# Reading a nanobody interface through its mutants

The target is a bacterial (2Fe-2S)-binding protein.

Target sequence: MVTTDDKRQVAVTIRHQGDERVHKLRRGLGFQALAAAAPTPIEFDCRAADCGICVIRVTEHPEHLSPPTTGERDFLTAMRAAPDERLACQCRVLGDVTVEVDDYGPG

Starting nanobody, numbered sequentially rather than by an antibody scheme: EVQLVESGGGLVQAGESLRLSCAASGSVSDILYMGWYRQPPGKQREGVAAINFLDTTYYAESVKGRFAISKANAKNTVYLQMNSLRPEDTAVYYCKVKLRYRSYWGQGTQVTVSS

Computed backbone of the complex, before any changes:
């Protein structure tokens, strides 16, 4: 598992409904790139910090995500986000990180 | 805990209109996003229209100009006005409500458009 590529790849752990899955992602890519490789519970719609569907909680290593963009900060302020919440569509992943998603399917 | 009640579906002829409603009740506070998804027969569920807490709206390309989403914040209710209905709009329509920490889905309401 550990190789020279470890410096270029990061582990993204996603917790959802009591389940936990670890994904590998090239450092510097966004969470959207995970959906291209494998299904994830993180939803996207606008991808421009306008809708809020992609909100995640960052439970470990929030410092490993790129700083919030201006639009992201404005949206998070408007929604009165908790300190650990981010808009996934606005993040680049720069190190190992753990996030939680609490979406439920159709009832 | 949040409950969603959808209404307004039914059987109509092509060219007619329907209005869907979805009312959220229970521990509702700080709703970020309300929207409609649909699942046509034998196909995957797809997004139709949404409105967020800033009143920004989003529409699938296939419904732009025909469907209009709106909400009544005091009632925590979202509406979908569906005009110029086509047989291709036949689907089970689901309401979705996202609070900042959770999403909730309605049970679905059938819309059938006959030619």
């Amino acid at each position: 598992m550990v190789t020279t590529d470890d410096k270029r790849q990061v582990a993204v752990t996603i917790r959802h409904q009591g389940d936990e899955r670890v994904h590998k992602l090239r450092r510097g890519l966004g969470f959207q790139a995970l959906a291209a490789a494998a299904p994830t519970p993180i939803e996207f719609d606008c991808r421009a910090a306008d809708c809020g569907i992609c909100v995640i909680r960052v439970t470990e290593h929030p410092e490993h995500l790129s700083p919030p963009t201006t639009g992201e900060r404005d949206f998070l302020t408007a929604m009165r986000a908790a300190p650990d919440e981010r808009l996934a569509c606005q993040c680049r992943v720069l190190g190992d990180v753990t996030v939680e998603v609490d979406d439920y399917g159709p009832g | 805990e949040v409950q969603l009640v959808e209404s307004g579906g039914g059987l109509v002829q092509a060219g007619e209109s329907l209005r869907l409603s979805c009312a959220a009740s229970g521990s509702v506070s700080d709703i970020l996003y309300m929207g409609w998804y649909r699942q046509p027969p034998g196909k995957q569920r797809e997004g139709v229209a949404a409105i967020n807490f800033l009143d920004t709206t989003y529409y699938a390309e296939s419904v732009k100009g025909r469907f209009a989403i709106s909400k009544a914040n005091a009632k925590n209710t979202v509406y979908l006005q569906m005009n110029s209905l086509r047989p291709e709009d036949t689907a089970v329509y689901y309401c979705k409500v996202k609070l900042r920490y959770r999403s909730y889905w309605g049970q679905g309401t059938q819309v059938t458009v006959s030619s």

Every structure and binding outcome here comes from computation, not from experiment.

## 1. F53I

The complex between the target and the F53I mutant is predicted to be less tight than with the starting design, our first baseline. In the binder's CDR2, Phe53 rests against Phe75, Ala78 and Met79 on a target helix. With isoleucine there, no reliable binding mode emerges. A flat aromatic ring probably covers this nonpolar patch better than a shorter, branched side chain. Phe53 stays.

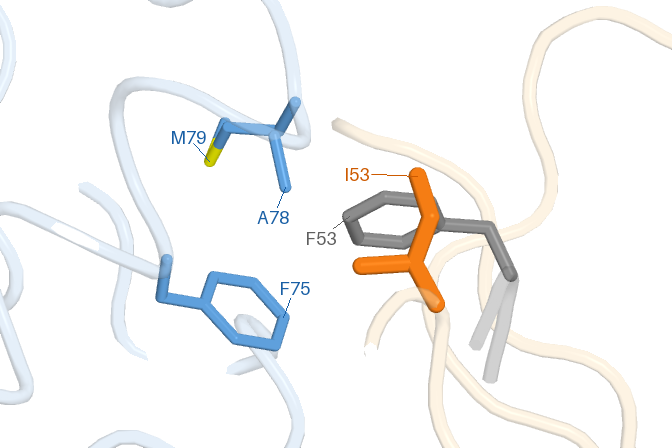
F53I beside the target's Phe75, Ala78 and Met79, with the old side chain gray, the new one orange and target residues blue. The close-ups each come from a single predicted structure, whose polar contacts are dashed; the text counts only contacts that most of the models share.

## 2. T56N + S103D

Calculations indicate that T56N + S103D favors complex formation. In CDR2, Thr56 has no steady partner, and Asn56 only grazes the target's Asp50. In CDR3, Ser103 barely reaches the target, whereas the binder's new Asp103 lies against the target's Asp103 and forms backbone-to-backbone hydrogen bonds with the flanking Asp102 and Tyr104.

This pairing with a target strand may outweigh the repulsion expected from the target's nearby Glu43 and Asp103, though neither mutation can be credited alone. Both enter the baseline.

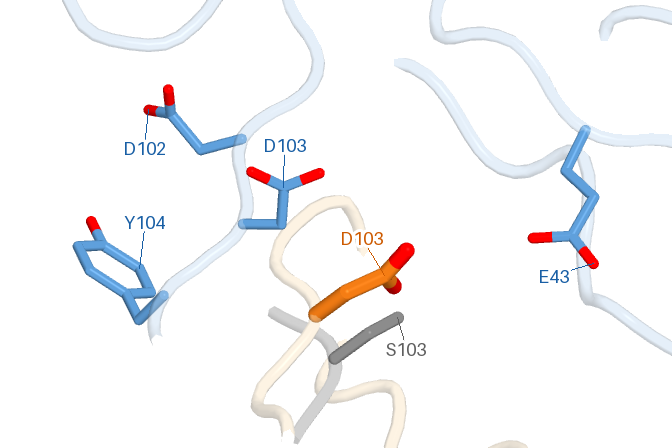
S103D with the target's Glu43, Asp102, Asp103 and Tyr104.

## 3. F53S + Y101R

In the F53S + Y101R mutant, the modelled association is far weaker than in the baseline, and the binder's placement becomes uncertain. Serine removes the ring that covers the target helix. In CDR3, arginine replaces Tyr101, which lies against the target's Ile56, Arg57 and Glu100 and pairs its backbone with Asp102. A positive charge beside Arg57 could be unfavorable, but either change might account for the loss. Neither is kept.

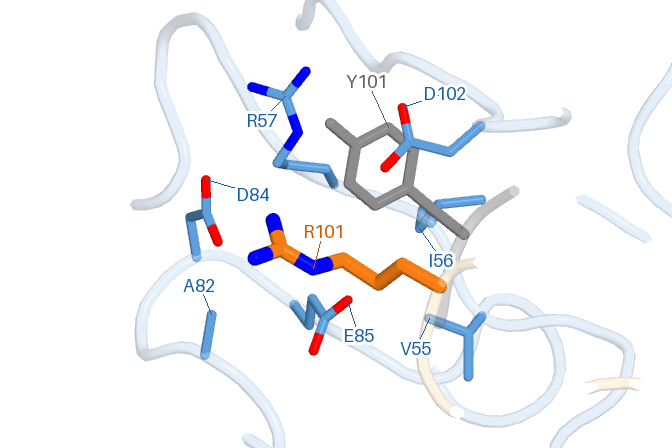
Y101R among target residues including Val55, Ile56, Arg57 and Asp102.

## 4. L54R + D103Y

The L54R + D103Y binder is predicted to bind far more weakly than the baseline. Leu54 in CDR2 touches the target's Phe75, and arginine brings a charge to that nonpolar contact. Tyrosine at binder position 103 removes a repulsive charge but adds bulk where the backbones meet. The mutant has no dependable docked structure, so these explanations remain guesses, and the baseline stands.

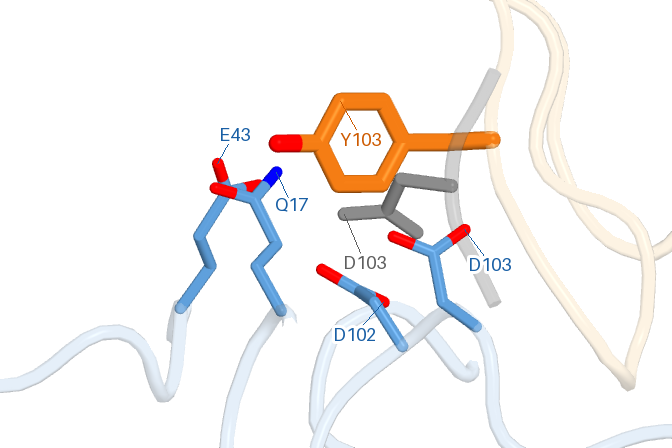
D103Y near the target's Gln17, Glu43, Asp102 and Asp103.

## 5. Y33I + K98R

The computed complex with Y33I + K98R is much less tight than the baseline's, with no well-defined geometry. Tyr33 in CDR1 leans on the target's Cys51 and Ile53. Lys98 in CDR3 runs along the target's Ile53 and Val55 and hydrogen-bonds to the Ile53 backbone. Arginine preserves the charge, but its broad tip may fit poorly, while isoleucine gives up the ring. Both are discarded.

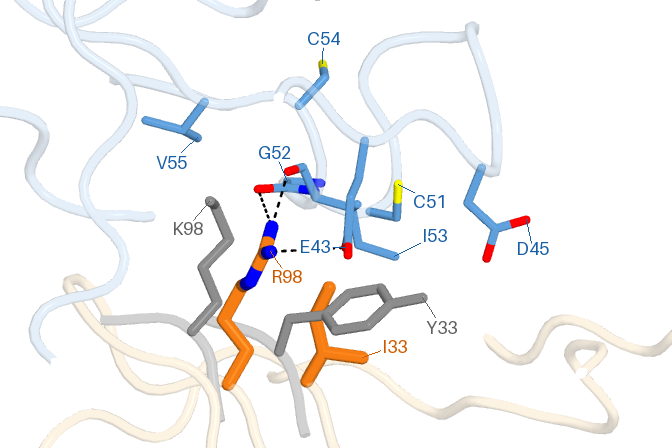
K98R and Y33I with target residues including Asp45, Cys51, Ile53 and Val55.

## 6. Y33I + L54P

Calculations indicate that Y33I + L54P strongly disfavors complex formation, and they yield no trustworthy arrangement. The binder again loses the ring that meets the target's Cys51 and Ile53. Proline also replaces the leucine touching the target's Phe75 and may distort CDR2. Two poor results with Y33I cast suspicion on it, although each includes another mutation. The baseline is unchanged.

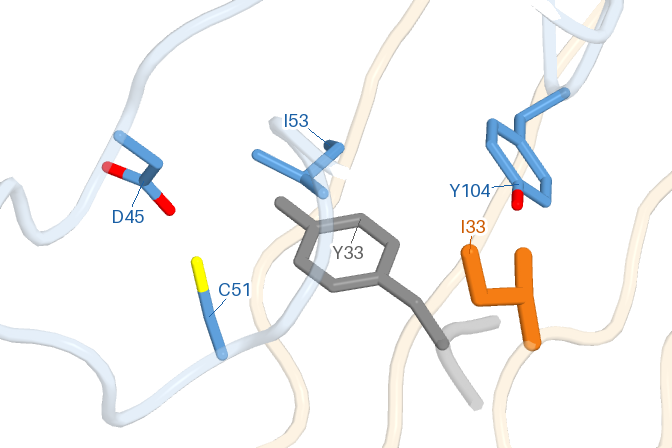
Y33I beside the target's Asp45, Cys51, Ile53 and Tyr104.

## 7. Y58L

In the Y58L mutant, the predicted association is far weaker than in the baseline. Tyr58 in CDR2 sits against a target loop at Asp45 and Cys51 and hydrogen-bonds to the backbone of Asp50 and Cys51. Leucine offers neither ring nor hydroxyl, and the binder no longer docks convincingly. This single mutation shows that the position matters, without telling us which feature counts. Tyr58 is retained.

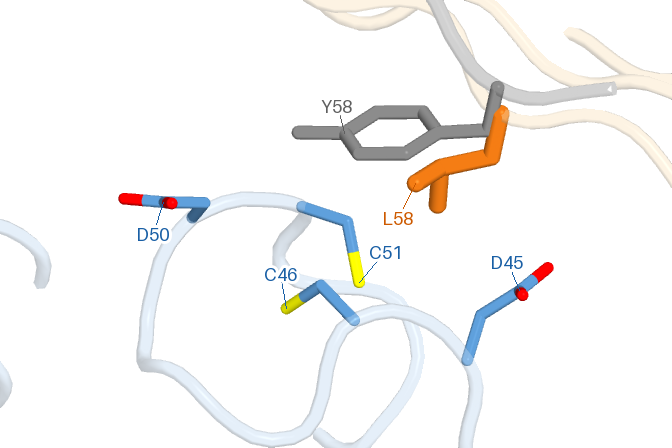
Y58L at the target's Asp45, Cys46, Asp50 and Cys51.

## 8. D103S + Y104F

The D103S + Y104F binder is expected to bind more strongly than the baseline. Restoring serine at binder position 103 removes the negative charge near the target's Glu43 and Asp103, while the backbone bonds to its Asp102 and Tyr104 persist. That pairing therefore does not require aspartate. Next door in CDR3, Phe104 contacts the target's Tyr104 just as tyrosine did, and the binder's Lys98 gains a hydrogen bond to the target's Val55 backbone.

Relief of repulsion is a plausible explanation, though Y104F may contribute. The baseline now carries T56N + Y104F.

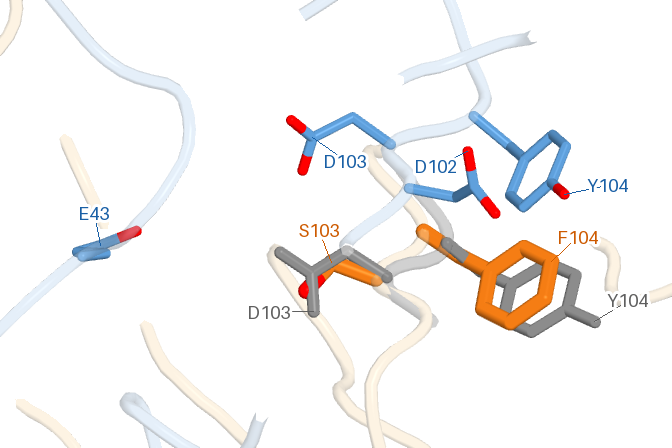
D103S and Y104F with the target's Glu43, Asp102, Asp103 and Tyr104.

## 9. Y58G + R102S

The complex with Y58G + R102S is predicted to be far less tight than the baseline's. Glycine strips away the side chain that meets the target's Asp50 and Cys51, and serine shortens Arg102, a CDR3 residue resting on the target's Tyr104. No credible binding mode remains. The result agrees with Y58L, although the cost of R102S cannot be separated. Both are dropped.

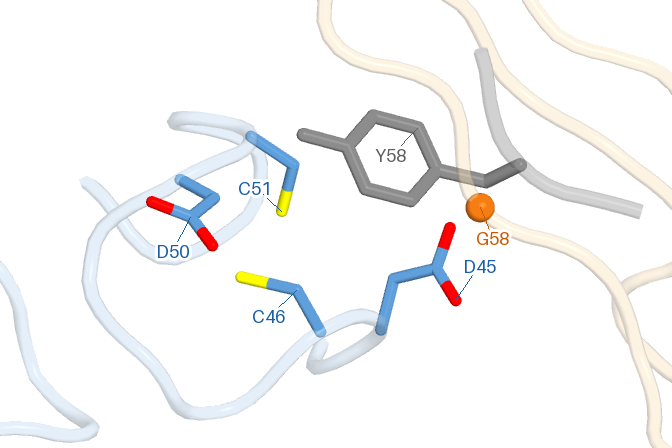
Y58G beside the target's Asp45, Cys46, Asp50 and Cys51.

## 10. K98W + S103E

Calculations indicate that K98W + S103E heavily disfavors complex formation, leaving the binder's position unresolved. Lys98 hydrogen-bonds to the target backbone at Ile53 and Val55, which bulky tryptophan is unlikely to reproduce. Glutamate returns a negative charge to binder position 103, beside acidic target residues. Since aspartate was accommodated there, charge alone is an incomplete explanation. We keep the baseline.

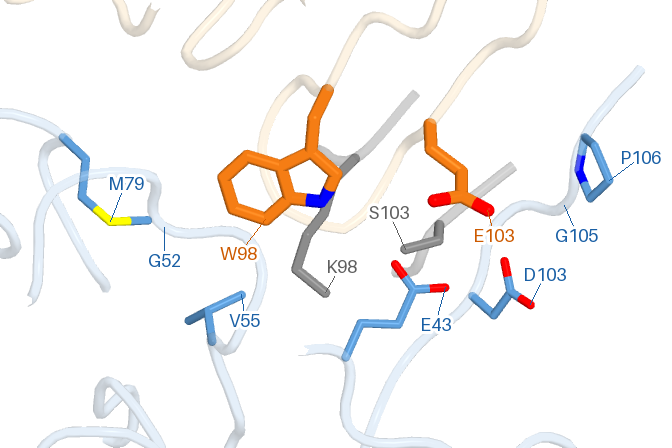
K98W and S103E among target residues including Glu43, Gly52, Val55 and Asp103.

## 11. L32V + Y58F

In the L32V + Y58F mutant, the modelled association is stronger than in the baseline. In CDR1, Leu32 touches the target's Val55 and Met79, while Val32 touches Gly52, Phe75 and Met79. The binder's Phe58 gives up tyrosine's hydrogen bonds but lies against the target's Cys46, Asp50 and Cys51.

Set beside Y58L, this suggests that position 58 needs the ring more than the hydroxyl. Both mutations join the baseline.

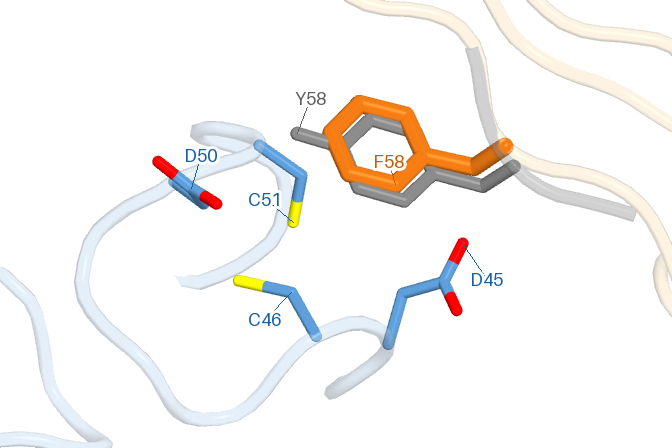
Y58F against the target's Asp45, Cys46, Asp50 and Cys51.

## 12. R100S

The R100S binder is predicted to bind more strongly than the baseline. Arg100 in CDR3 forms a salt bridge with the target's Glu85 and a hydrogen bond to its Arg80 backbone. Ser100 makes just a hydrogen bond to Glu85.

Contacts alone do not explain the gain. Perhaps serine avoids the cost of immobilizing and desolvating a long, charged side chain. R100S is carried forward.

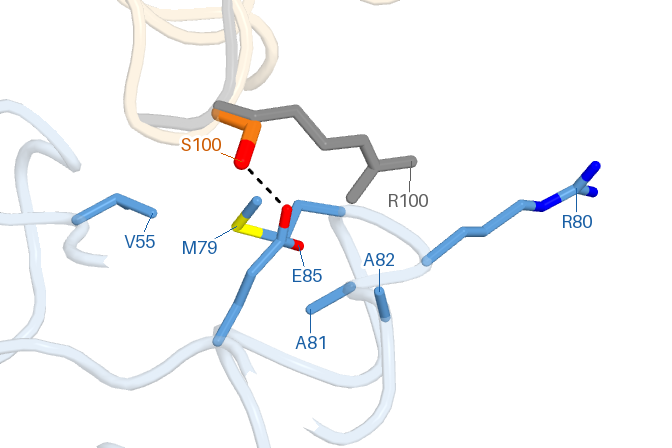
R100S near target residues including Met79, Arg80 and Glu85.

## 13. Y33F + Y101L

The computed complex with Y33F + Y101L is far less tight than the baseline's. The binder's Phe33 still contacts the target's Cys51 and Ile53 but lacks the hydrogen bond that Tyr33 makes here to Asp45. Leu101 keeps the target's Ile56 and Arg57, yet loses Glu100, Val101 and the backbone bond to Asp102.

The binder's Asn52 and Lys98 also lose bonds to the target backbone. New framework contacts at the target's Gly105 and Pro106 apparently cannot compensate. Both tyrosines stay, though their separate contributions are unknown.

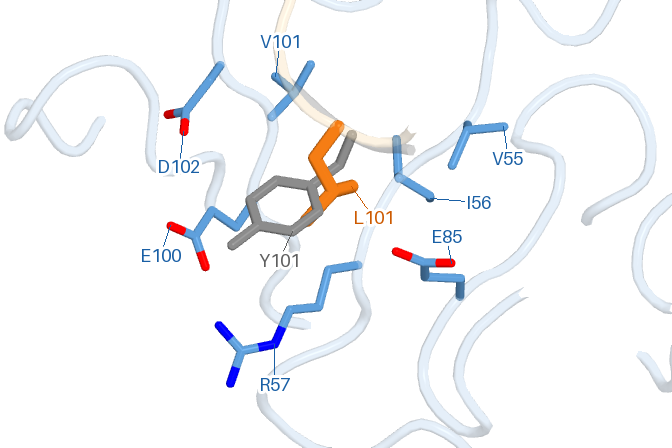
Y101L with target residues including Ile56, Arg57, Glu100, Val101 and Asp102.

## 14. V32L

Calculations indicate that V32L is roughly neutral toward complex formation. Leucine keeps valine's contacts with the target's Gly52, Phe75 and Met79 and adds Val55, while the binder's Asp30 gains a salt bridge to the target's Arg80. These additions bring no clear benefit, so either aliphatic residue seems suitable. This hints that Y58F drove the gain in mutant 11, although the background has since changed. Val32 remains.

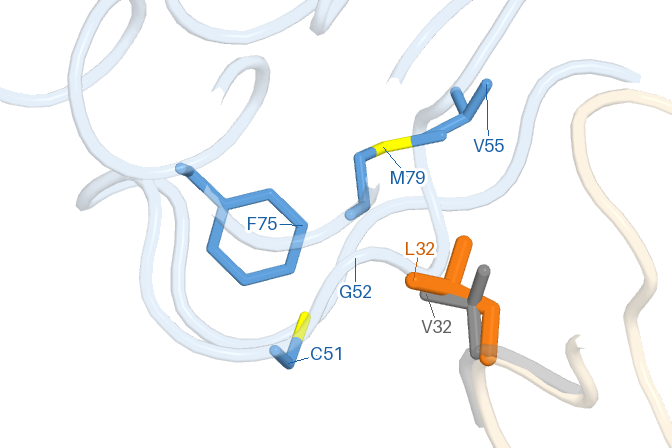
V32L among the target's Cys51, Gly52, Val55, Phe75 and Met79.

## 15. L54I + S103R

In the L54I + S103R mutant, the predicted association is weaker than in the baseline. The binder's Arg103 keeps the backbone pairing, forms salt bridges with the target's Glu43 and Asp103, and hydrogen-bonds to its Pro41 backbone. However, Ile54 only brushes the target's Phe75 and Asp50, and the binder's Tyr37 and Phe58 lose packing against Glu43 and Asp50, respectively.

The lost packing may outweigh the new charge pairs, or arginine may itself be costly. Neither mutation is adopted.

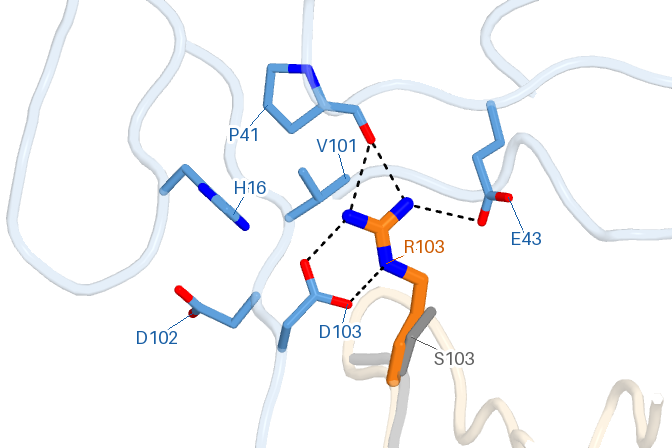
S103R near target residues including Pro41, Glu43, Asp102 and Asp103.

## 16. L54Y + F58N

The L54Y + F58N binder is expected to bind much more weakly than the baseline. Tyr54 retains the target's Phe75 and also reaches Ala78. Asn58 hydrogen-bonds to the target's Asp45 but abandons Asp50 and Cys51. Meanwhile, the binder's Val32 loses the target's Gly52 and Phe75, and Tyr33 loses Cys51. The pattern fits a need for a ring at position 58, though the larger Tyr54 could also disturb the fit. The baseline holds.

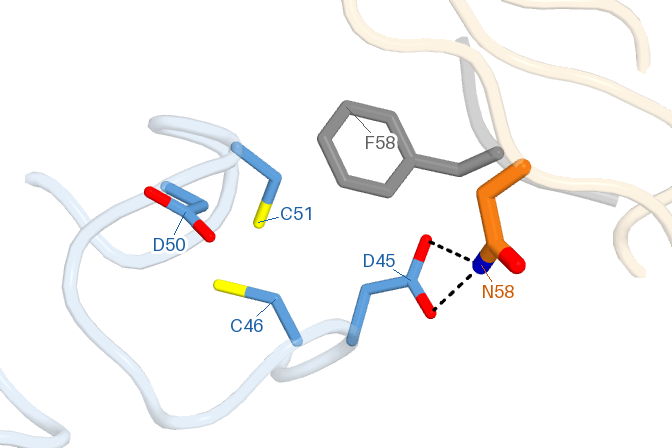
F58N beside the target's Asp45, Cys46, Asp50 and Cys51.

## 17. N52I + K98M

The complex with N52I + K98M is predicted to be far less tight than the baseline's, and its geometry is uncertain. Asn52 in CDR2 hydrogen-bonds to the target backbone at Asp50 and Cys51, as Lys98 does at Ile53 and Val55. Isoleucine and methionine are similar in size to the residues they replace, but their side chains cannot donate hydrogen bonds. The target's backbone groups would probably be left without partners. Neither mutation is kept.

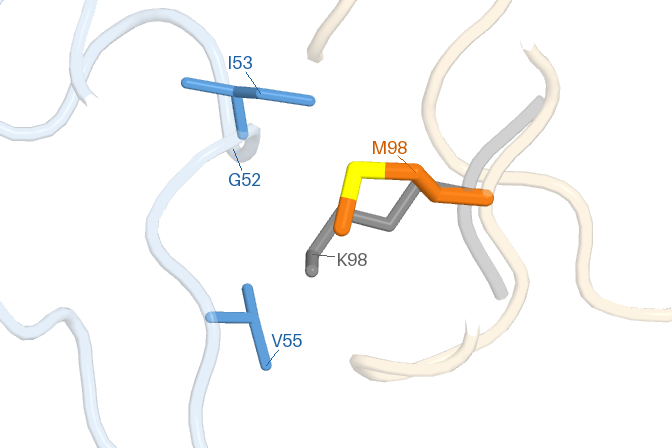
K98M, with the mutant laid onto the earlier design's pose, beside the target's Gly52, Ile53 and Val55.

## What this target wants from a binder

The best design is mutant 12, which carries L32V + T56N + Y58F + R100S + Y104F. It has a confidently modelled interface and is predicted to bind far better than the start.

Final sequence: EVQLVESGGGLVQAGESLRLSCAASGSVSDIVYMGWYRQPPGKQREGVAAINFLDNTFYAESVKGRFAISKANAKNTVYLQMNSLRPEDTAVYYCKVKLSYRSFWGQGTQVTVSS

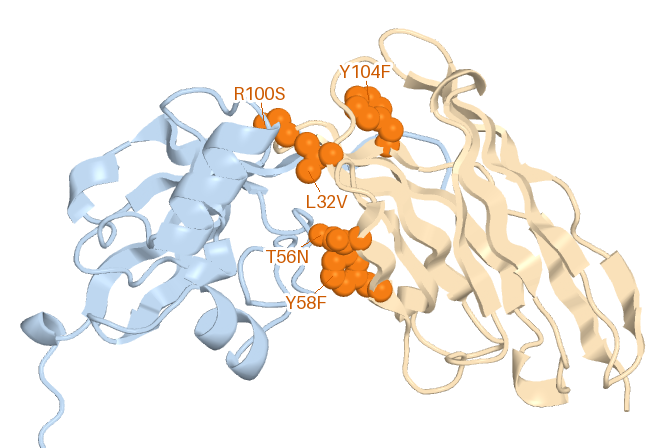
The final complex, with the target pale blue, the binder pale orange and side chains that differ from the start as orange spheres.

At the target helix bearing Phe75 and Met79, the predictions favor a nonpolar group of binder residues: Phe53, Leu54, and valine or leucine at 32. At the target loop around Cys51, they favor an aromatic ring at binder position 58, with phenylalanine in the best design. They also support keeping Tyr33, Asn52 and Lys98 as hydrogen-bond donors to the target's Asp45 and nearby backbone, though these were changed only in paired mutations.

Along the target strand from Glu100 to Tyr104, the favored CDR3 has Tyr101 and Phe104 for packing and a small, neutral Ser103 that pairs through its backbone. Serine is also preferred to arginine at binder position 100, facing the target's Glu85. The binder's Lys96, never varied, retains its salt bridge to the target's Glu43.

The predictions argue against removing the rings at binder positions 53 and 58 and, less directly, against replacing the hydrogen-bond donors or putting bulk or charge at 103. They also caution against pursuing salt bridges for their own sake, since on this target an extra charge pair does not reliably strengthen computed binding.